Fitting an antibody to a Nif11-like leader peptide

A helical surface that mixes hydrophobic side chains with charged ones poses a chemical problem: a binder must shield the oily parts from water without burying charges that have no partner. The target here, a Nif11-like leader peptide family natural product from Polyangium, offers such a surface to an antibody Fv. All structures and changes in binding described here come from a predictive model, and none is a laboratory measurement.

Target sequence: MSKKSVEELIGRALTDVEFRKKLLAAPEATLTAEGYEAGPEVIEAIKSANPDEVNAMAQGLESQMAQRKAAS

Starting design: VH: EVQLLESGGGVVQPGGSLRLSCAASGFTFILPTENWVRQAPGRGLEWVSAISNYDGSTYYADSVKGRFTISRDNSKNTLYLQMNSLRAEDTAVYYCAKLLVFTLDGNRFYLLDYWGQGTLVTVSS VL: DIVMTQSPLSLPVTPGEPASISCRSSQSLPESDDNTEFDWYLQKPGQSPQLLIYLVSNRASGVPDRFSGSGSGTDFTLKISRVEAEDVGVYYCMQTYGNLPTFGQGTRLEIK

Predicted structure:
């Protein structure tokens, strides 16, 4: 799985609540169902993630997007 | 609280070896590239090495290639830098650093930027 | 390797006045998908480096809006609209486009 595809997966996990819940609960099954070709390193990293920390990052994203919009 | 805690620095003679560690606490990684960056007088910041948690690939600056080895123990959430054949030019503060990057609708975002406090390596006879 | 050259290397500023730091790359840094692999870092006295501006013009989290970045190709600029005492430190540009990431030499911003 390419670096670019992983960055897109993270973006989806941070912005799509239902996808995030499935991904954290059942990483391999969710990645397969969604058509991702994830290697063992990606799967291990997802399995190591703490859901509360991911949720906090998702909340912090709104602030950064607002900051980036205001600069333009 | 999230912390990156470097250790293993010290004083060593030329040709010696040291192993640096960077332990993360208060936070788990999601999917980062992890880096070693050093700072010596006169040169400012210098990128040294990186490891990708996506595929296990390792990268080195030419100045350290063949002498330094980056590795990671995911069960301990710890990054390592094995430094062999040390030279005076390797004298620096060594930082571990990690950055969370993602893409949304074709736009890249840098969400998190974590650095440790640094560990001093002095190579002196 | 891509060499990053900053100017000036020392920048004394009176508080409240603007500041500008230039960084020139030895090779053009292309835009890919509206992203140019060029960032600014700040190292405050006694602290670790911190990301300031990423992908030319995007402020990192918590960075005040008095900081702005611009540029393309080989020429990039960081501006501070009104310098405050907390802005003292060394500013580094960095590229990640080439085979090896490289930093500029640093610009030391000081209050005069």
């Amino acid at each position: 799985m390419s670096k670019k595809s992983v960055e897109e997966l993270i973006g989806r996990a941070l912005t799509d609540v239902e996808f995030r819940k499935k991904l954290l609960a059942a990483p391999e099954a969710t990645l397969t169902a969604e058509g991702y070709e994830a290697g063992p390193e990606v799967i291990e990293a997802i399995k190591s993630a703490n859901p509360d920390e991911v949720n906090a990052m998702a909340q912090g994203l709104e602030s950064q997007m607002a900051q980036r919009k205001a600069a333009s | 609280e999230v912390q990156l805690l470097e250790s293993g620095g010290g004083v060593v003679q030329p040709g010696g070896s040291l192993r640096l560690s960077c332990a993360a606490s208060g936070f788990t990684f999601i999917l980062p590239t992890e880096n070693w960056v050093r700072q010596a007088p006169g040169r400012g910041l210098e990128w040294v090495s990186a490891i990708s948690n996506y595929d296990g690939s390792t990268y080195y600056a030419d100045s350290v290639k063949g002498r330094f080895t980056i590795s990671r123990d995911n069960s301990k959430n710890t990054l390592y830098l094995q430094m062999n054949s040390l030279r005076a030019e390797d004298t620096a503060v060594y930082y571990c650093a990690k950055l969370l990057v993602f893409t949304l609708d074709g736009n890249r975002f840098y969400l998190l930027d974590y650095w440790g406090q640094g560990t001093l390596v002095t190579v002196s006879s | 390797d891509i060499v990053m050259t900053q100017s000036p290397l020392s920048l004394p500023v009176t508080p409240g006045e603007p500041a500008s730091i230039s960084c020139r790359s030895s090779q053009s840094l292309p835009e890919s998908d509206d992203n140019t692999e060029f960032d600014w870092y700040l190292q405050k006295p006694g602290q670790s480096p911190q990301l300031l501006i990423y992908l030319v013009s995007n402020r990192a989290s918590g960075v005040p809006d008095r900081f702005s970045g611009s540029g393309s190709g080989t020429d990039f600029t960081l501006k501070i609209s009104r310098v405050e005492a907390e802005d003292v430190g060394v500013y580094y540009c960095m590229q990640t486009y080439g085979n090896l990431p490289t930093f500029g030499q640093g610009t030391r911003l000081e209050i005069k």

The prefixes H: and L: mark the antibody's heavy and light chains, and residues without a prefix belong to the target. Numbering runs sequentially along each chain and follows no antibody scheme. Each round mutates the baseline, the best design so far, and is compared with it.

Round 1 tries L:Y54G, which comes out behind in the prediction. This framework tyrosine rests against Gln64 and hydrogen-bonds to both Gln64 and Arg68. Glycine has no side chain to do either, and it also makes the backbone more flexible. Either effect could matter, but the model cannot place the variant reliably. The starting design remains the baseline.

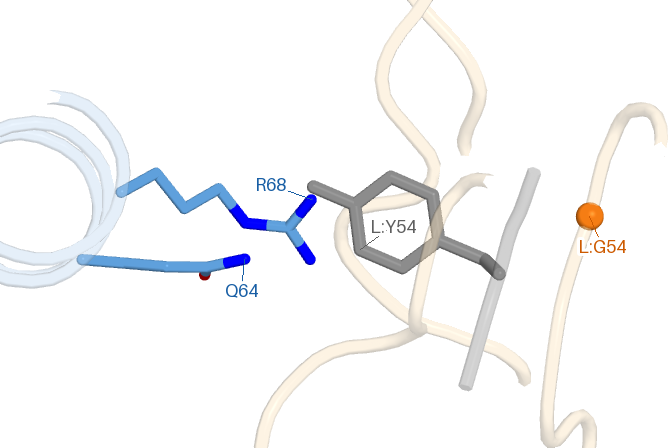
L:Y54G beside target Gln64 and Arg68, with the old side chain in gray, the new residue in orange and target residues in blue. Dashes in these pictures mark polar contacts in a single prediction; only those that persist from model to model count as bonds in the text.

Round 2 makes H:L104V, and the design is more likely to bind, by the model. In the third heavy-chain binding loop, CDR-H3, the leucine touches Thr15 and Met65. Valine keeps both contacts and adds Gly11. A glycine leaves a shallow patch on a helix, and the shorter, branched valine may settle against it more neatly. The mutation is carried forward.

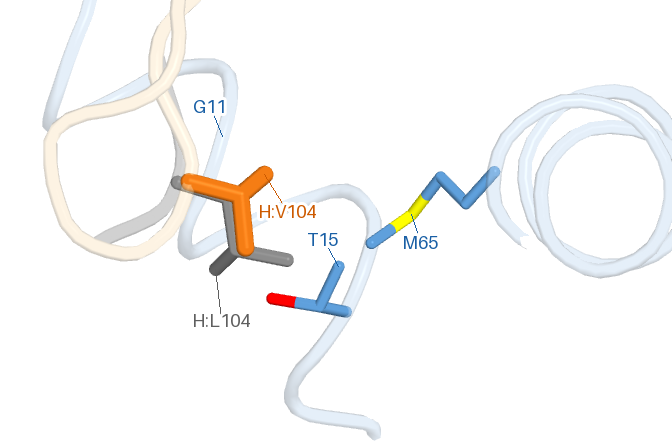
H:L104V with target Gly11, Thr15 and Met65.

Round 3 combines H:N53P/L:D33N and finishes about level with the baseline. In CDR-H2, asparagine and proline alike only graze Glu41 and Val42. In CDR-L1, the neutral asparagine gives up the aspartate's salt bridge to Lys4, while elsewhere H:Phe29 leaves Ala49. The salt bridge appears dispensable, unless the proline compensates for its loss. Neither mutation is kept.

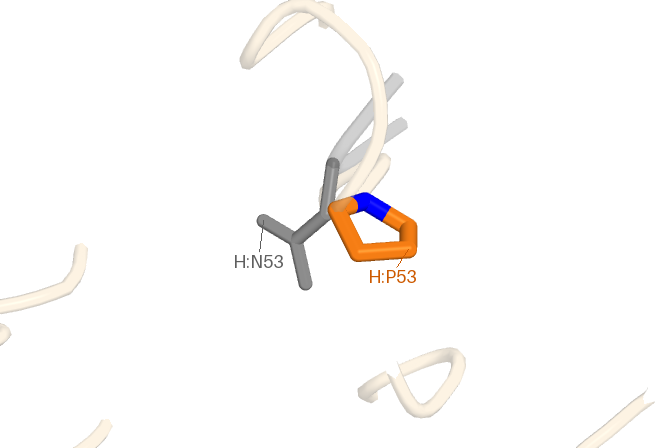
H:N53P, with no target residue near enough to be drawn.

With H:D55L/H:R108L, round 4 falls far behind in the prediction. H:Asp55 in CDR-H2 hardly reaches Glu41, but H:Arg108 in CDR-H3 forms a salt bridge with Glu7 and a backbone hydrogen bond to Arg68, despite lying near the positive Lys3. The variant has no dependable modelled arrangement. Losing the salt bridge is a plausible cause, although the two mutations cannot be separated, and both are dropped.

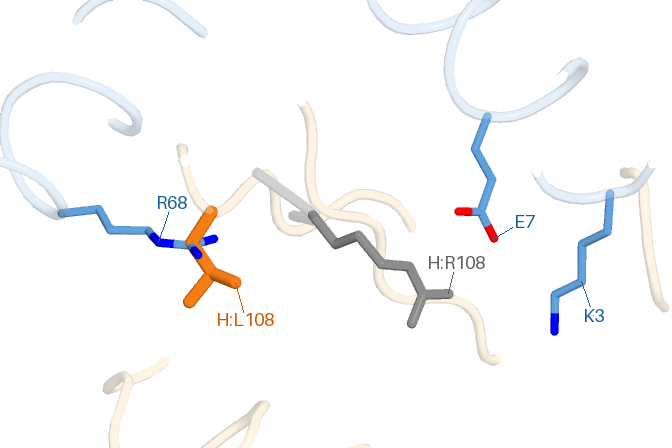
H:R108L laid onto the earlier design's pose, with target Lys3, Glu7 and Arg68.

Round 5 introduces H:V101P, which makes binding far less likely, by the model. Both residues lie against Glu7, and H:Leu111 even gains contact with Leu61, so the contacts do not explain the result. Proline restricts the backbone and removes an amide hydrogen, which may disturb the shape of CDR-H3. Valine stays.

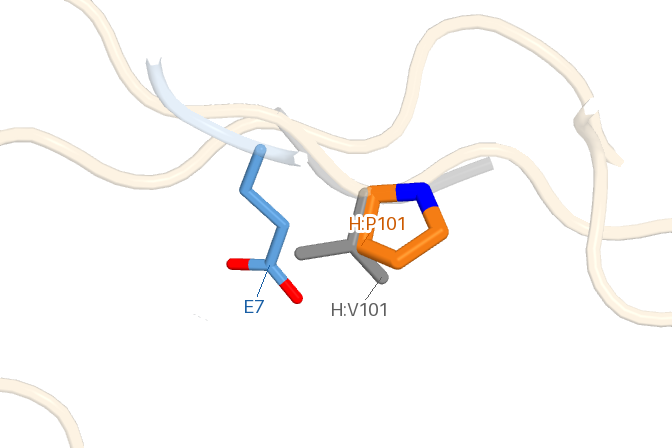
H:V101P next to target Glu7.

In round 6, H:L31T comes out behind in the prediction. The CDR-H1 leucine sits on Val42 and Ala45, whereas the smaller, more polar threonine holds no lasting contact. Elsewhere H:Phe29 reaches Ile10 and H:Leu111 reaches Leu61. Hydrophobic bulk at this position may be useful, either against the target or in shaping the loop. The baseline is unchanged.

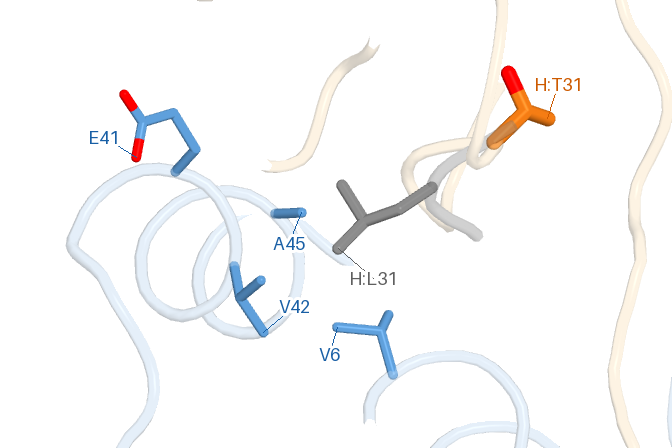
H:L31T with target Val6, Glu41, Val42 and Ala45.

Round 7 pairs H:L31P/H:T103I, and the model finds binding less likely. Proline keeps Ala45 but loses Val42, and H:Leu100 comes away from Ile10. In CDR-H3, isoleucine preserves the threonine's backbone hydrogen bond with Glu7 and its contacts with Glu7 and Glu8. Of the two sites, only the proline's shows a loss, but this round alone cannot assign blame. The pair is set aside.

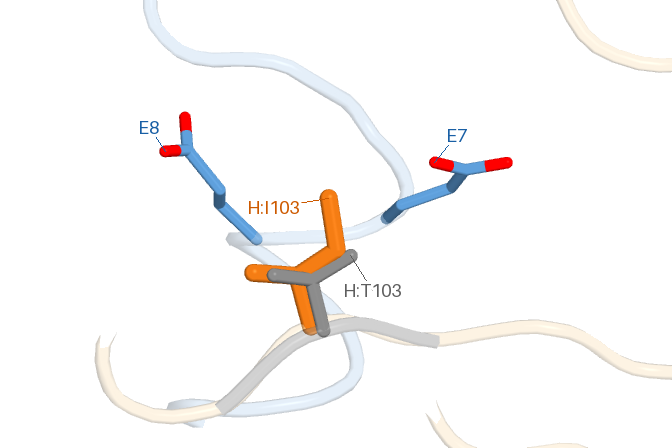
H:T103I with target Glu7 and Glu8.

Round 8 tests L:Y54W, which trails the baseline in the prediction. In this baseline the tyrosine only brushes Arg68. Tryptophan presses against that arginine, but L:Asn58 loses its own packing there, while H:Leu100 gains Met57. The larger ring may displace a useful neighbor. Since glycine also fares worse, tyrosine seems a suitable size, and it is retained.

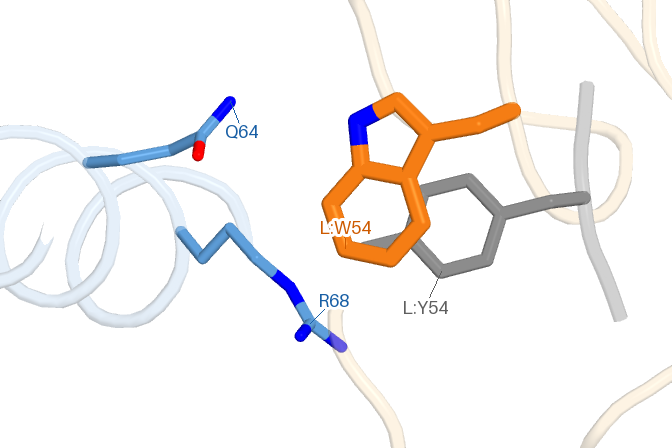
L:Y54W beside target Gln64 and Arg68.

Round 9 brings H:Y54D, and the design is less likely to bind, by the model. This CDR-H2 tyrosine lies across Lys3 and Val6, where an aromatic ring can cover both the valine and the lysine's hydrocarbon stem. Aspartate scarcely reaches Val6 and forms no salt bridge with Lys3. Nonpolar coverage seems to matter more here than opposite charge, and the mutation is discarded.

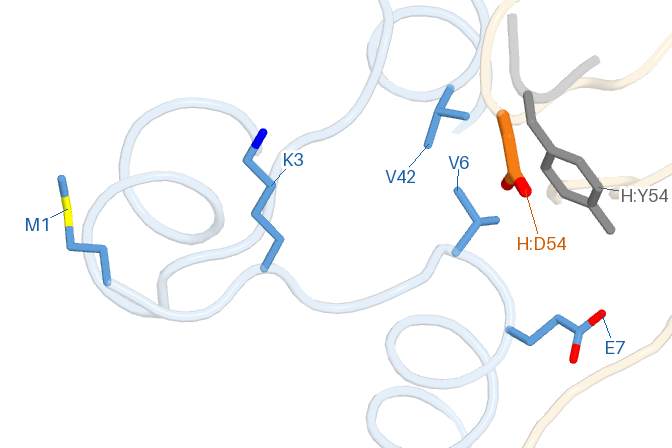
H:Y54D with target Met1, Lys3, Val6, Glu7 and Val42.

In round 10, H:Y54R/H:R108Y lands far behind in the prediction. The pair removes both the ring that covers Lys3 and Val6 and the charge that pairs with Glu7, and the new arginine may also repel Lys3. The model settles on no trustworthy complex, so these explanations rest on the old contacts alone. Neither mutation can be singled out, and neither is kept.

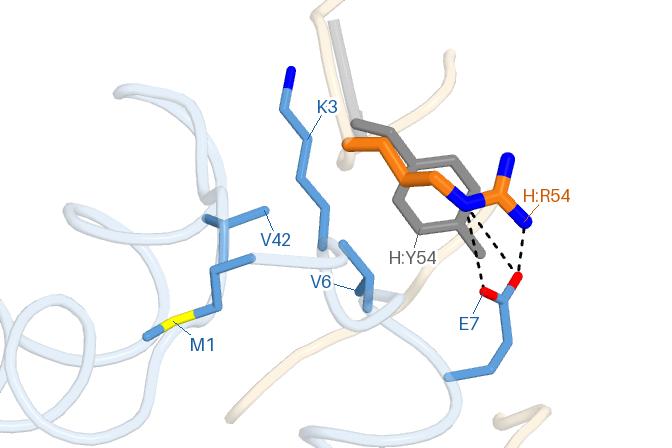
H:Y54R with target Met1, Lys3, Val6, Glu7 and Val42.

Round 11 joins H:L31F/L:A60F and comes out ahead in the prediction. H:Phe31 gives up the leucine's contacts with Val42 and Ala45 without making stable new ones, and the CDR-L2 position has no regular target partner before or after. The one gain is H:Phe29 against Met57, which hints at an indirect effect. Threonine loses the same contacts in round 6 with the opposite outcome, so direct packing at this CDR-H1 position cannot explain both results. Credit belongs to the pair, and both mutations enter the baseline.

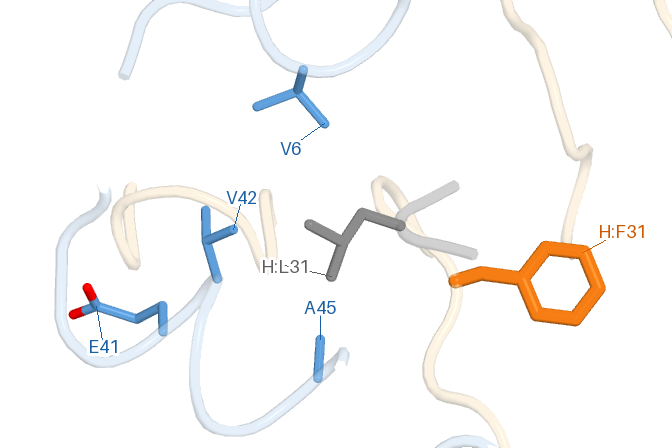
H:L31F with target Val6, Glu41, Val42 and Ala45.

Round 12 makes H:Y54E, leaving the design far less likely to bind, by the model. Glutamate touches Val6 and hydrogen-bonds to its backbone, but no longer covers Lys3. CDR-H1 also rearranges: H:Thr28 loses its hydrogen bonds to Glu53, H:Phe29 trades Ala49 for Ile10, and H:Phe27 meets Glu53 and Met57. As with aspartate, an acid appears a poor substitute for the ring, so tyrosine stays.

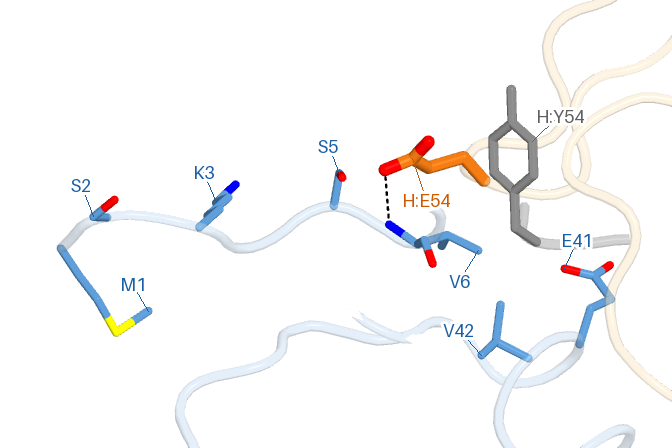
H:Y54E with target Met1, Ser2, Lys3, Ser5, Val6, Glu41 and Val42.

Round 13 tries L:N35W, and the prediction is essentially unchanged. Neither residue at this CDR-L1 position holds on to the target. Elsewhere H:Thr103 loses its side-chain hydrogen bond to Glu7 and its packing against Glu7 and Glu8, at no evident net cost. The added ring finds no partner and is not adopted.

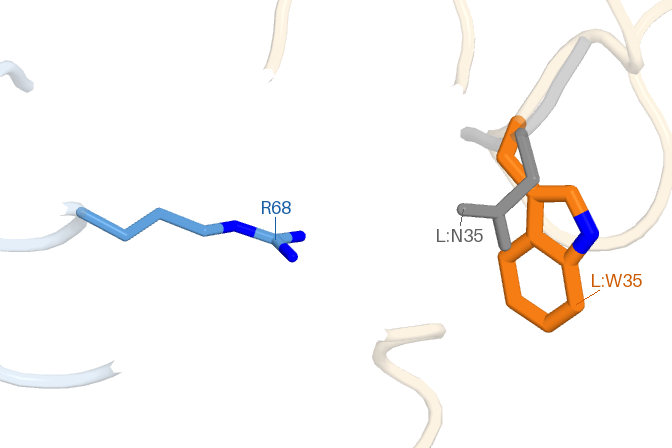
L:N35W with target Arg68.

Round 14 applies H:T103I alone, and binding becomes more likely, by the model. Isoleucine cannot make the threonine's side-chain hydrogen bond to Glu7, but it keeps the backbone bond and still lies against Glu7 and Glu8. Its larger nonpolar surface may suit the carbon stems of these glutamates. Meanwhile H:Thr28 gains packing against Glu53, H:Arg108 is no longer close to Lys3, and L:Tyr54 loses a hydrogen bond to Arg68. The mutation is kept. This suggests that proline is the liability in round 7, although the baselines differ.

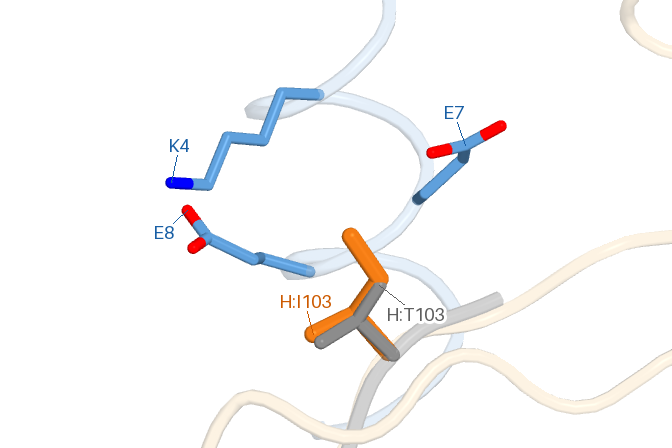
H:T103I with target Lys4, Glu7 and Glu8.

Round 15 introduces L:N58E, which comes out behind in the prediction. The CDR-L2 asparagine touches Arg68 and hydrogen-bonds to it, and glutamate turns that bond into a salt bridge. Across the interface, however, H:Thr28 loses its hydrogen bonds and packing with Glu53, while H:Phe29 gains Val54. Those losses may outweigh the new charge pair. Asparagine is retained.

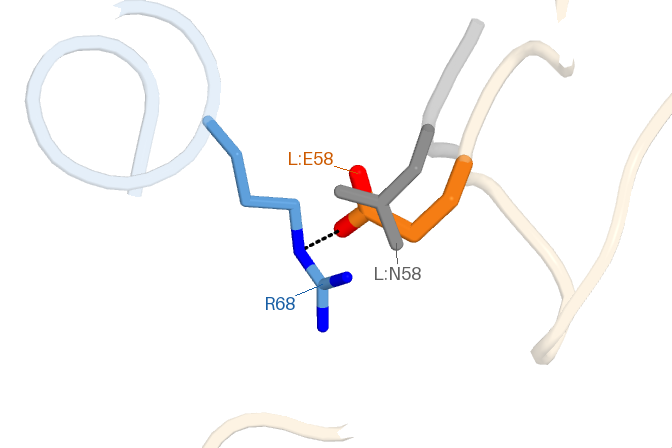
L:N58E beside target Arg68.

The best design is the one from round 14. It carries H:L31F/H:T103I/H:L104V/L:A60F, comes out far ahead of the start in the prediction, and has a confidently modelled interface.

Final design: VH: EVQLLESGGGVVQPGGSLRLSCAASGFTFIFPTENWVRQAPGRGLEWVSAISNYDGSTYYADSVKGRFTISRDNSKNTLYLQMNSLRAEDTAVYYCAKLLVFIVDGNRFYLLDYWGQGTLVTVSS VL: DIVMTQSPLSLPVTPGEPASISCRSSQSLPESDDNTEFDWYLQKPGQSPQLLIYLVSNRFSGVPDRFSGSGSGTDFTLKISRVEAEDVGVYYCMQTYGNLPTFGQGTRLEIK

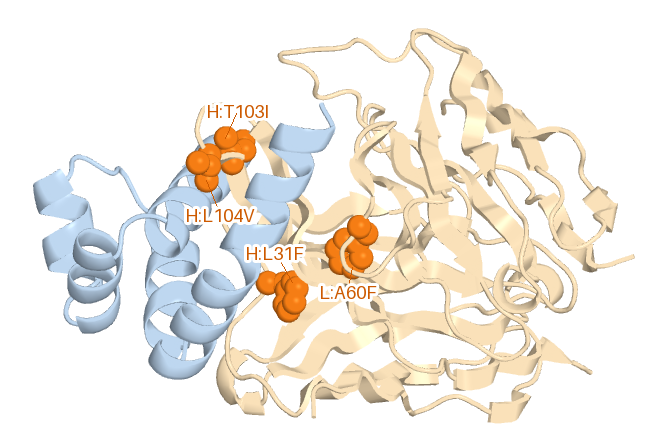
The whole final complex, with the target in pale blue, the binder in pale orange and side chains that differ from the start as orange spheres.

Against this target, the predictions favor a largely hydrophobic CDR-H3. H:Phe102 covers Ile10, Gly11, Leu14 and Leu61, H:Phe109 meets Met65 and Arg68, and H:Leu111 and H:Leu112 rest on Met57, although no round tests these residues. Branched aliphatic side chains suit the positions around H:Phe102: H:Val101 and H:Ile103 against Glu7, and the compact H:Val104 against Gly11 and Thr15. In CDR-H2, the model prefers the aromatic H:Tyr54 over Lys3 and Val6. H:Phe31 and L:Phe60 are favored as a pair, apparently without direct contact.

Around this core, the favored design keeps specific polar partners: H:Arg108 for Glu7, H:Thr28 for Glu53 and the neutral L:Asn58 for Arg68. The case for the arginine rests on its contacts and on double mutants. The predictions argue against acids in place of H:Tyr54 or L:Asn58, proline in place of H:Val101, threonine and probably proline at heavy-chain position 31, and glycine or tryptophan in place of L:Tyr54. Even beside the target's charged residues, they tend to favor well-fitted nonpolar surface over a newly added opposite charge.